Substitutions in an antibody Fv against a ribonuclease 3 domain

The target is the DRBM domain of ribonuclease 3 from Chloroflexus aurantiacus.

Target sequence: DPTTRLQELMQARFKQLPDYSIEEERGPEHQREYVMAVTVAGRKFTGSGSSKKEAKRAAARKALAAWDK

Starting Fv, numbered sequentially along the heavy (H:) and light (L:) chains, whose prefixes set its residues apart from the target's: VH: QVHLEESGGGLVKPGGSLRLSCVASGFTFDIYYDSWIRQAPGKGLEWLSYIIAAFGLTSNADSMKGRFTISRDNARSSLYLQVHSLRVEDTAVYYCARSTPETPASVTWFGHWGQGTLVTVSS VL: QSALTQPPSASGTPGQRVTISCSGSSSNIDDPLVHWYQQLPGTAPKLLIYSDNKRPSGVPDRFSGSRSGTSASLAISGLRSEDEADYYCAAPPAFSFAAVFGTGTKVTVL

This is the structural model for those sequences.
Amino acid sequence: DPTTRLQELMQARFKQLPDYSIEEERGPEHQREYVMAVTVAGRKFTGSGSSKKEAKRAAARKALAAWDK
Amino acid sequence: QVHLEESGGGLVKPGGSLRLSCVASGFTFDIYYDSWIRQAPGKGLEWLSYIIAAFGLTSNADSMKGRFTISRDNARSSLYLQVHSLRVEDTAVYYCARSTPETPASVTWFGHWGQGTLVTVSS
Amino acid sequence: QSALTQPPSASGTPGQRVTISCSGSSSNIDDPLVHWYQQLPGTAPKLLIYSDNKRPSGVPDRFSGSRSGTSASLAISGLRSEDEADYYCAAPPAFSFAAVFGTGTKVTVL
Repeated sequence: DPTTRLQELMQARFKQLPDYSIEEERGPEHQREYVMAVTVAGRKFTGSGSSKKEAKRAAARKALAAWDK
Repeated sequence: QVHLEESGGGLVKPGGSLRLSCVASGFTFDIYYDSWIRQAPGKGLEWLSYIIAAFGLTSNADSMKGRFTISRDNARSSLYLQVHSLRVEDTAVYYCARSTPETPASVTWFGHWGQGTLVTVSS
Repeated sequence: QSALTQPPSASGTPGQRVTISCSGSSSNIDDPLVHWYQQLPGTAPKLLIYSDNKRPSGVPDRFSGSRSGTSASLAISGLRSEDEADYYCAAPPAFSFAAVFGTGTKVTVL
């Protein structure tokens, strides 16, 4: 799970938790798209999905992909 | 009202060393994000080092490799920058800066600044 | 690590809007949060905008920040003579609490 993995890395390196926020909700209520952000060490990554949970996971995957660069 | 005051600057010869000090007052938080930043005359800002003493974290800019050491003395509410092997290009005003965690994550800005202390490196 | 690029100068008359760009080597807006500092002549820098678009207490709302594509922007609406200063952007260069500053922009009020 990418949100759990990101939390483990942040706590190990920075002794902090990732900070998640809602950036945008769009579309009709029965087809709502969510855009979530995660902020880690002064960097912000966004992800989208059909639920807040899926949008959080998408944002976390982007942060993890950038982590080793 | 919070205040940061730098001291310890002055004229030094190339190859010399100085310890810069920054005394903090009026702050009431438990966790501080402390940094040193410098500005050569007529030039822009350059980050040098940070310390987050509550987390045991420190780092220096790569260009300062091994020449600068940041430390903190909580009993004296003081931040230090030990600078070694000074070169003419280290001539600058040196600022200390402090941020406090009003939000819980990822403080990468410099919220409060001192007035600066001038270091002049010249033969 | 390269400095963030800013125009060296900008100018306007009182009441006008001035914008200052800040761009780095990053190709997307999803990465570092950008902060802005004002440095009045002969003084220390002061935090003006943090996390792209947030104003600390005491900073007038005529200062605003935004992000677009590969760059960030500072806008000064209703320009006043006291806004004559140098302005610097900053962002973390990597996953760290370090910073890379912009090259600086001198704002002149005509």

All structures and binding outcomes here are computed predictions, not assay results.

With threonine in place of L:Pro92, the binder is predicted to bind far less tightly. This CDR-L3 proline rests against Gly42 and hydrogen-bonds through its backbone to Arg43. The variant has no reliable placement, perhaps because the ring holds the loop in shape. The starting design remains the current lead.

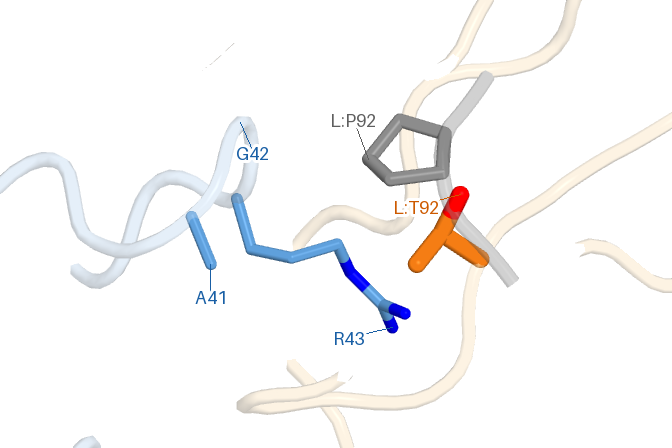
Threonine in place of L:Pro92 near Ala41, Gly42 and Arg43, with the old side chain gray, the new one orange and target residues blue. Throughout, dashed lines are the polar contacts of just the one model drawn; the discussion ignores those that don't recur across predictions.

For the candidate with histidine in place of L:Phe95, predicted binding strength shrinks sharply. The phenylalanine lies among Phe14, Val40, Arg43, Phe45, Ala66 and Trp67, a largely hydrophobic pocket that probably suits a polar imidazole poorly. No dependable complex emerges.

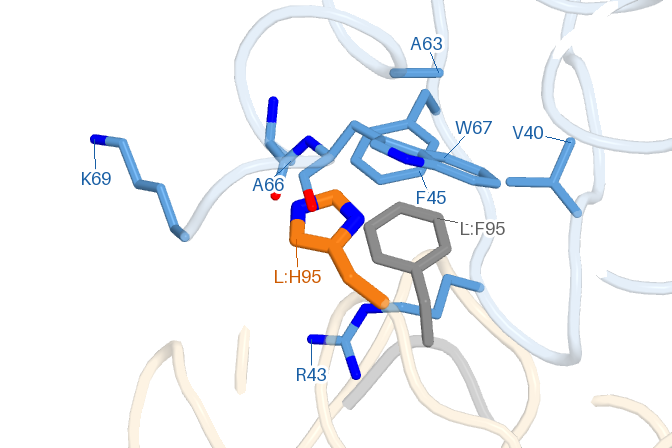
Histidine in place of L:Phe95, laid onto the earlier pose among Val40, Arg43, Phe45 and Trp67.

Carrying glycine in place of L:Ala94, the binder forms a stronger predicted interaction than the current lead. The alanine only grazes Ala41 and Arg43, whereas the glycine backbone hydrogen-bonds to Arg43. H:Ala105 also gains a main-chain bond with Gly42, and L:Phe97 reaches Ala41. Losing the methyl may let CDR-L3 settle closer, and this becomes the current lead.

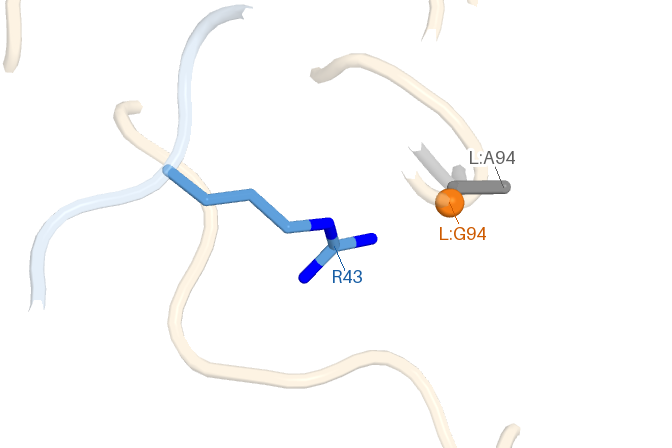
Glycine in place of L:Ala94, beside Arg43.

Following the substitution of tyrosine in place of L:Leu33, predicted binding is greatly reduced. This CDR-L1 leucine pairs backbone to backbone with Gly42 and leans on Gly42 and Lys44. The variant cannot be placed with confidence; the larger ring may not fit so close to the target's main chain.

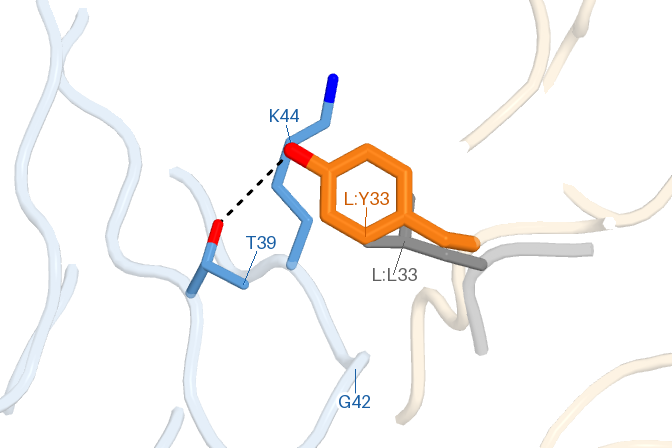
Tyrosine in place of L:Leu33, near Thr39, Gly42 and Lys44.

If aspartate is introduced in place of H:Tyr33, the prediction is severe impairment. In the current lead this CDR-H1 tyrosine only brushes Gln16, so contacts hardly explain why the variant finds no settled pose. A small charged group may be a poor replacement for the ring's nonpolar bulk.

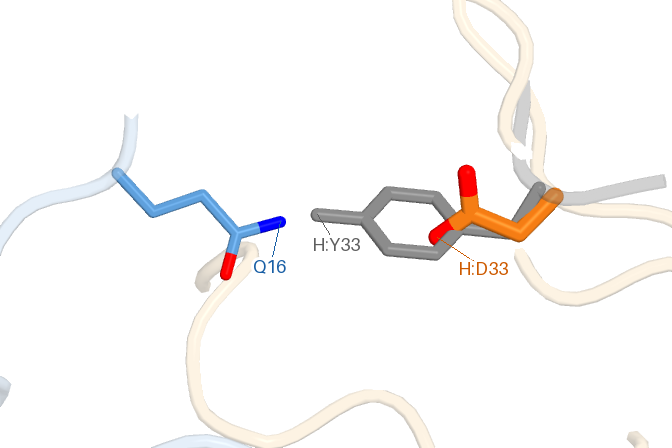
Aspartate in place of H:Tyr33, near Gln16.

With tyrosine in place of H:Leu57, the modelled binder appears to bind less tightly. The CDR-H2 leucine sits against Phe14, but the tyrosine merely skims Arg13, and H:Phe55 loses Gln16. The bigger side chain seems to give up hydrophobic contact for little return.

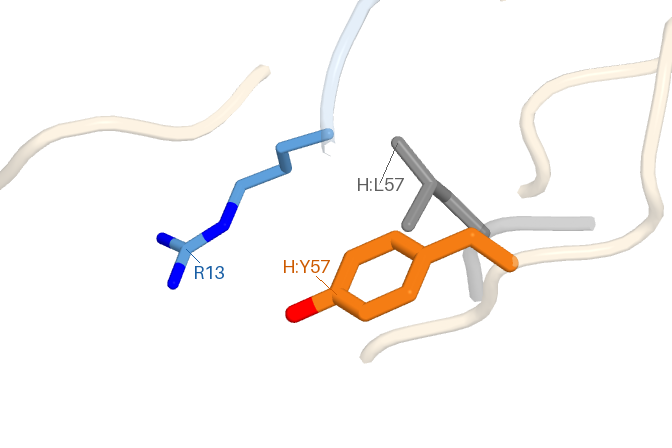
Tyrosine in place of H:Leu57 near Arg13, with the old binder laid onto the new pose.

For the variant with glycine in place of L:Asp31, predicted binding strength persists about unchanged. The aspartate, salt-bridged to Arg43 at the start, only grazes Arg43 and Lys44 in the current lead. Glycine makes a main-chain bond with Lys44, suggesting that the side chain is dispensable. The lead keeps its aspartate.

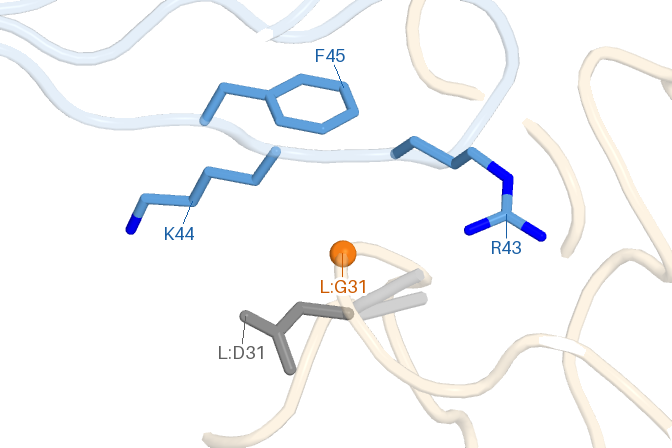
Glycine in place of L:Asp31, beside Arg43, Lys44 and Phe45.

Carrying asparagine in place of H:Tyr33, threonine in place of H:Tyr50 and tyrosine in place of L:Pro93, the binder forms a far weaker predicted interaction, with no trustworthy pose. H:Tyr33 and L:Pro93 only brush Gln16 and Arg43 respectively, and H:Tyr50 has no steady contact. Their roles may be structural, but no single substitution can be blamed.

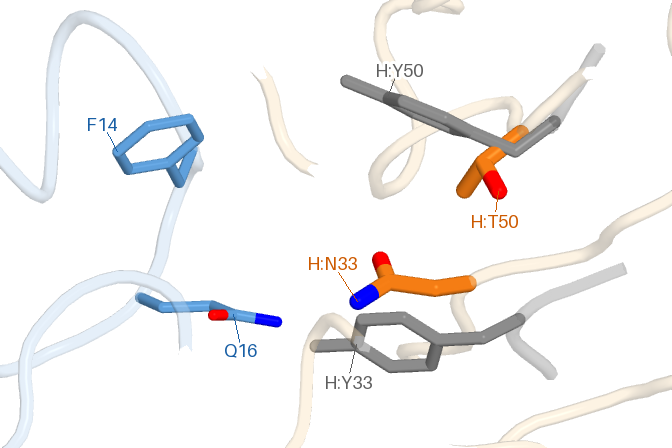
Asparagine in place of H:Tyr33 and threonine in place of H:Tyr50, with Phe14 and Gln16.

Following the introduction of arginine in place of H:Phe55, glycine in place of H:Glu102 and alanine in place of L:Pro32, predicted binding is enhanced. The contacts do not say why. H:Arg55 gives up the phenylalanine's contact with Gln16, H:102 has no steady partner before or after, and L:Ala32 just skims Gly42 and Arg43, where proline pressed on Arg43. H:Pro104 picks up Gln16, while H:Leu57 leaves Phe14. All three pass into the current lead, with the credit unassigned.

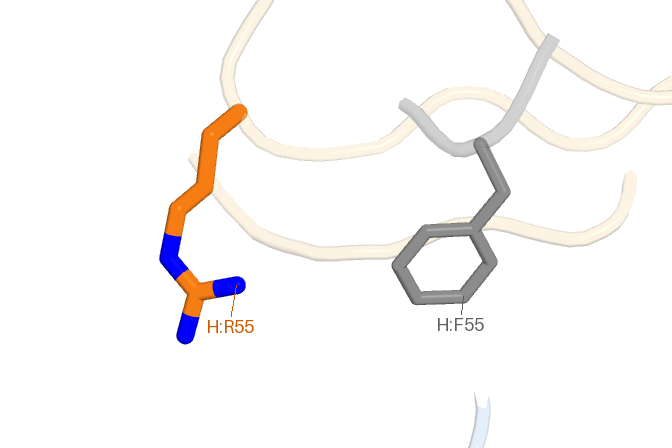
Arginine in place of H:Phe55, with the old binder laid onto the new pose and no target residue close enough to draw.

If proline is introduced in place of H:Ala105, threonine in place of L:Pro92 and phenylalanine in place of L:Gly94, the forecast is severe impairment, without a credible complex. H:Ala105 in CDR-H3 touches Pro18 and bonds to the backbone of Ala41 and Gly42, and proline has no amide hydrogen to donate. Phenylalanine could crowd the spot where glycine skirts Ala41 and Arg43. However, L:Thr92 was already very damaging alone, so the others' share is unknown.

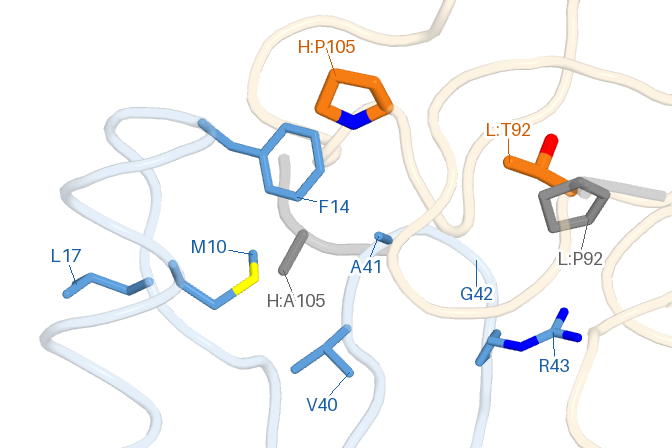
Proline in place of H:Ala105 and threonine in place of L:Pro92, laid onto the earlier pose near Leu17, Ala41, Gly42 and Arg43.

With leucine in place of L:Phe95, the binder is predicted to bind less tightly. Leucine meets the same Val40, Arg43, Phe45, Ala66 and Trp67, but presumably fills the pocket less fully. H:Ala105 loses its bond with Ala41 and H:Thr108 leaves Gly42, despite new contacts elsewhere with Lys15, Gly42 and Arg43. Taken with histidine, this suggests that both hydrophobicity and a full ring matter.

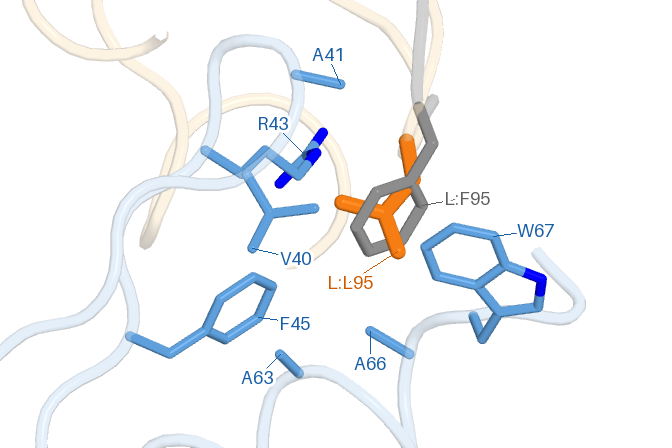
Leucine in place of L:Phe95, among Val40, Arg43, Phe45, Ala66 and Trp67.

For the candidate with threonine in place of H:Ser106, computed binding strength holds roughly steady. The serine touches Thr39 and the threonine has no lasting partner, so that contact seems to be worth little. Serine stays.

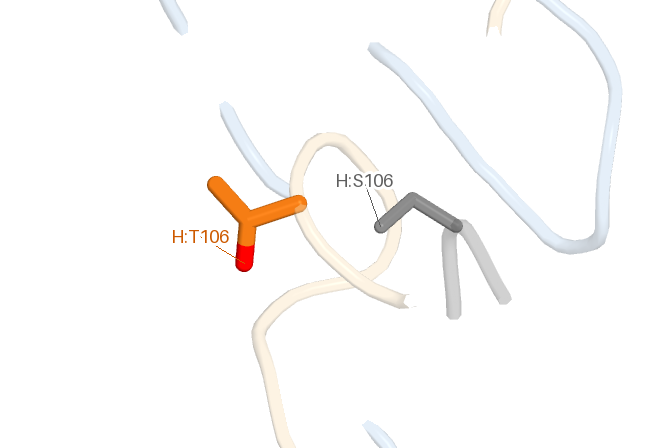
Threonine in place of H:Ser106, with the old binder laid onto the new pose and no target residue within drawing range.

Carrying glutamate in place of L:Ala32, the binder forms a far weaker predicted interaction and has no convincing pose. The alanine lightly touches Gly42 and Arg43. An acid might seem a natural partner for arginine, but this position, which accepts proline and alanine, may lack room for a long charged side chain.

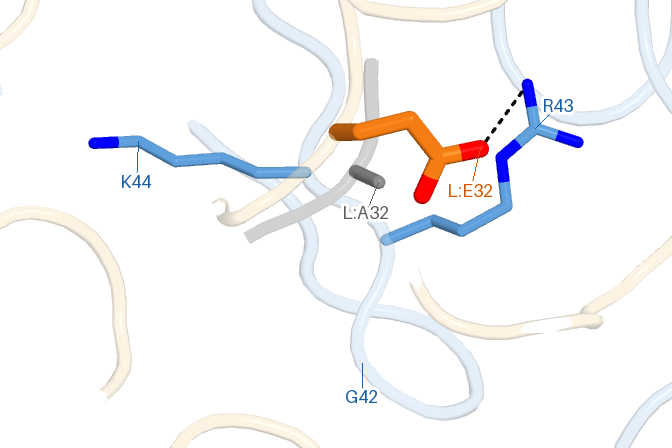
Glutamate in place of L:Ala32, near Gly42, Arg43 and Lys44.

Following the introduction of serine in place of H:Tyr33, glutamine in place of L:Asp31 and leucine in place of L:Pro92, predicted binding is greatly reduced, and placement becomes unreliable. In the current lead, H:Tyr33 hydrogen-bonds to Gln16, L:Asp31 meets Lys44 and Phase-neighbouring Phe45, and L:Pro92 holds Gly42 and Arg43. Earlier single substitutions cast suspicion on H:33 and L:92, though this candidate cannot separate the effects.

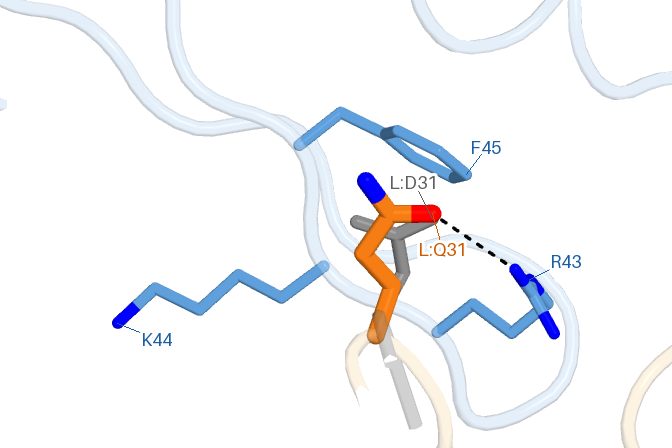
Glutamine in place of L:Asp31, beside Arg43, Lys44 and Phe45.

If alanine is introduced in place of L:Leu33, the predicted verdict is impairment. The main-chain bond with Gly42 survives, but the packing against Gly42 and Lys44 goes. L:Lys54 also comes near the like-charged Lys44, although L:Ser96 gains a backbone bond with Ala41. Alanine seems too small here, as tyrosine seemed too large.

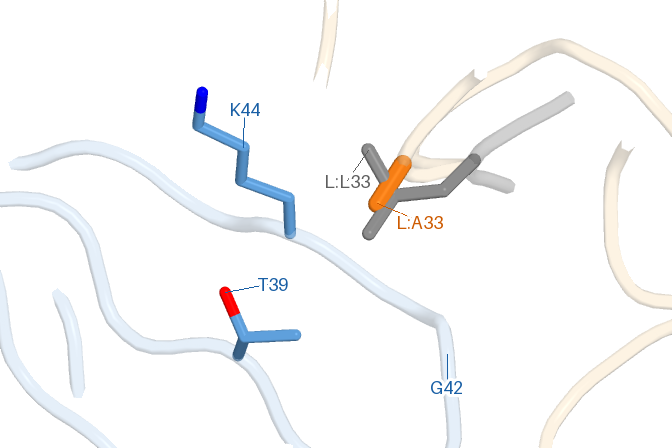
Alanine in place of L:Leu33, near Thr39, Gly42 and Lys44.

With leucine in place of H:Tyr33, the modelled binder appears to bind more tightly. The hydrogen bond to Gln16 disappears and leucine makes no steady contact, but H:Ile52 now rests on Gln16, and H:Ser106 touches and hydrogen-bonds to Asp19. Since every candidate with a small polar residue here fared badly, nonpolar bulk may support the neighbouring loops. This becomes the current lead.

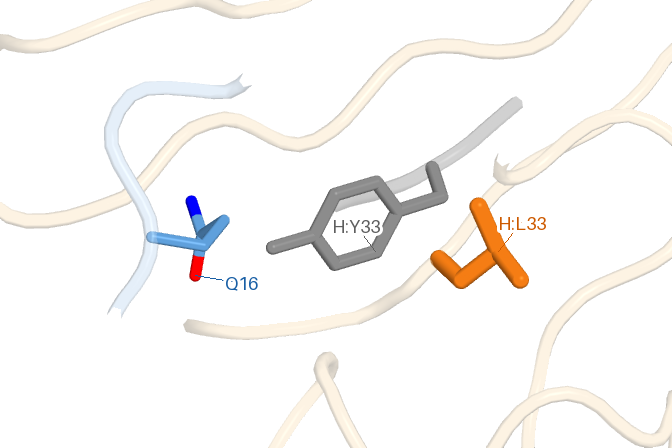
Leucine in place of H:Tyr33, near Gln16.

For the variant with aspartate in place of H:Tyr50, predicted binding strength shrinks. The CDR-H2 tyrosine only grazes Phe14, and aspartate has no steady partner. H:Arg55 gains Lys15 and H:Leu57 regains Phe14, but the new contacts of H:Ile52 with Gln16 and H:Ser106 with Asp19 vanish. The ring may help position the heavy-chain loops.

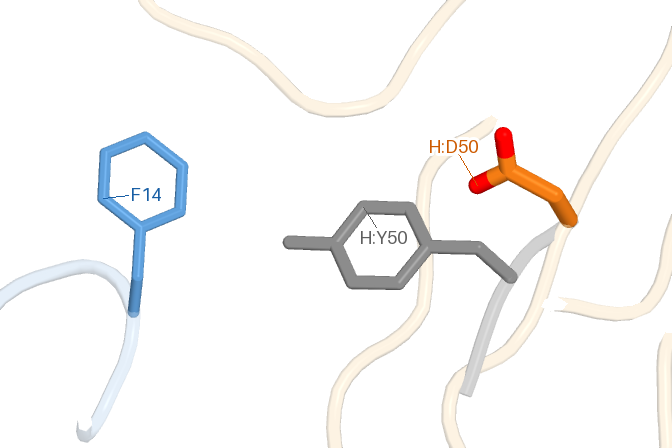
Aspartate in place of H:Tyr50, near Phe14.

Carrying glutamate in place of L:Asp31, the binder forms a predicted interaction that about matches the current lead's. Both residues pair with the Lys44 backbone and touch Phe45. Added contacts from H:Asn60 to Phe14 and L:Asp30 to Arg43 bring no clear benefit, so aspartate stays.

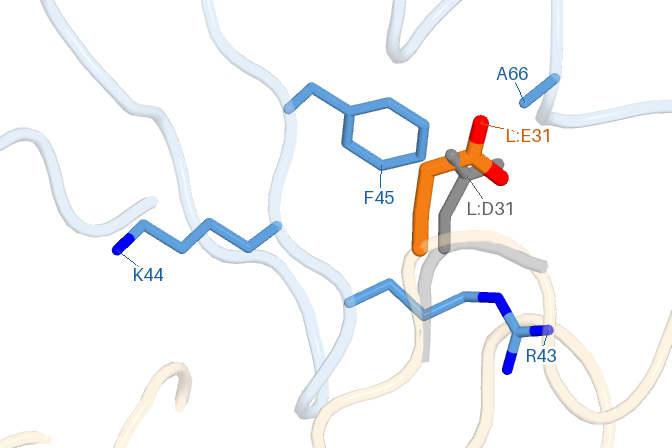
Glutamate in place of L:Asp31, with Arg43, Lys44, Phe45 and Ala66.

The best design overall carries L:Gly94, H:Arg55, H:Gly102, L:Ala32 and H:Leu33. It has a confidently modelled interface and is predicted to bind far better than the start.

Final sequence: VH: QVHLEESGGGLVKPGGSLRLSCVASGFTFDIYLDSWIRQAPGKGLEWLSYIIAARGLTSNADSMKGRFTISRDNARSSLYLQVHSLRVEDTAVYYCARSTPGTPASVTWFGHWGQGTLVTVSS VL: QSALTQPPSASGTPGQRVTISCSGSSSNIDDALVHWYQQLPGTAPKLLIYSDNKRPSGVPDRFSGSRSGTSASLAISGLRSEDEADYYCAAPPGFSFAAVFGTGTKVTVL

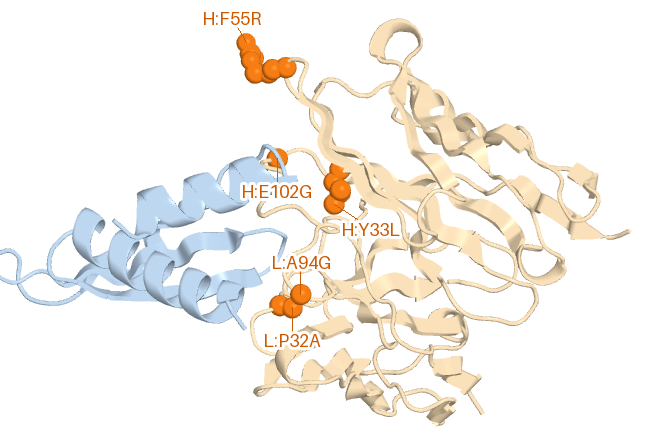
The final complex, with the target pale blue, the binder pale orange and side chains that differ from the start as orange spheres.

The predictions favor a binder that grips the target's Ala41–Gly42 turn and the following strand through backbone hydrogen bonds, from H:Ala105, L:Asp31, L:Leu33, L:Pro92 and L:Gly94, while setting L:Phe95 into the pocket of Val40, Arg43, Phe45, Ala66 and Trp67. That grip appears to want proline at L:92, glycine at L:94, a compact residue at L:32 and a mid-sized aliphatic one at L:33. L:31 is more forgiving, accepting glycine or either acid. On the heavy chain, leucine at H:33 and tyrosine at H:50 are favored, probably for helping neighbours reach Gln16 and Asp19.

The predictions argue against a polar or smaller residue at L:95, tyrosine at L:33 or H:57, and acids at L:32, H:33 or H:50. Despite its exposed Arg43 and Lys44, this site seems to reward close backbone fit and hydrophobic packing more than added negative charge.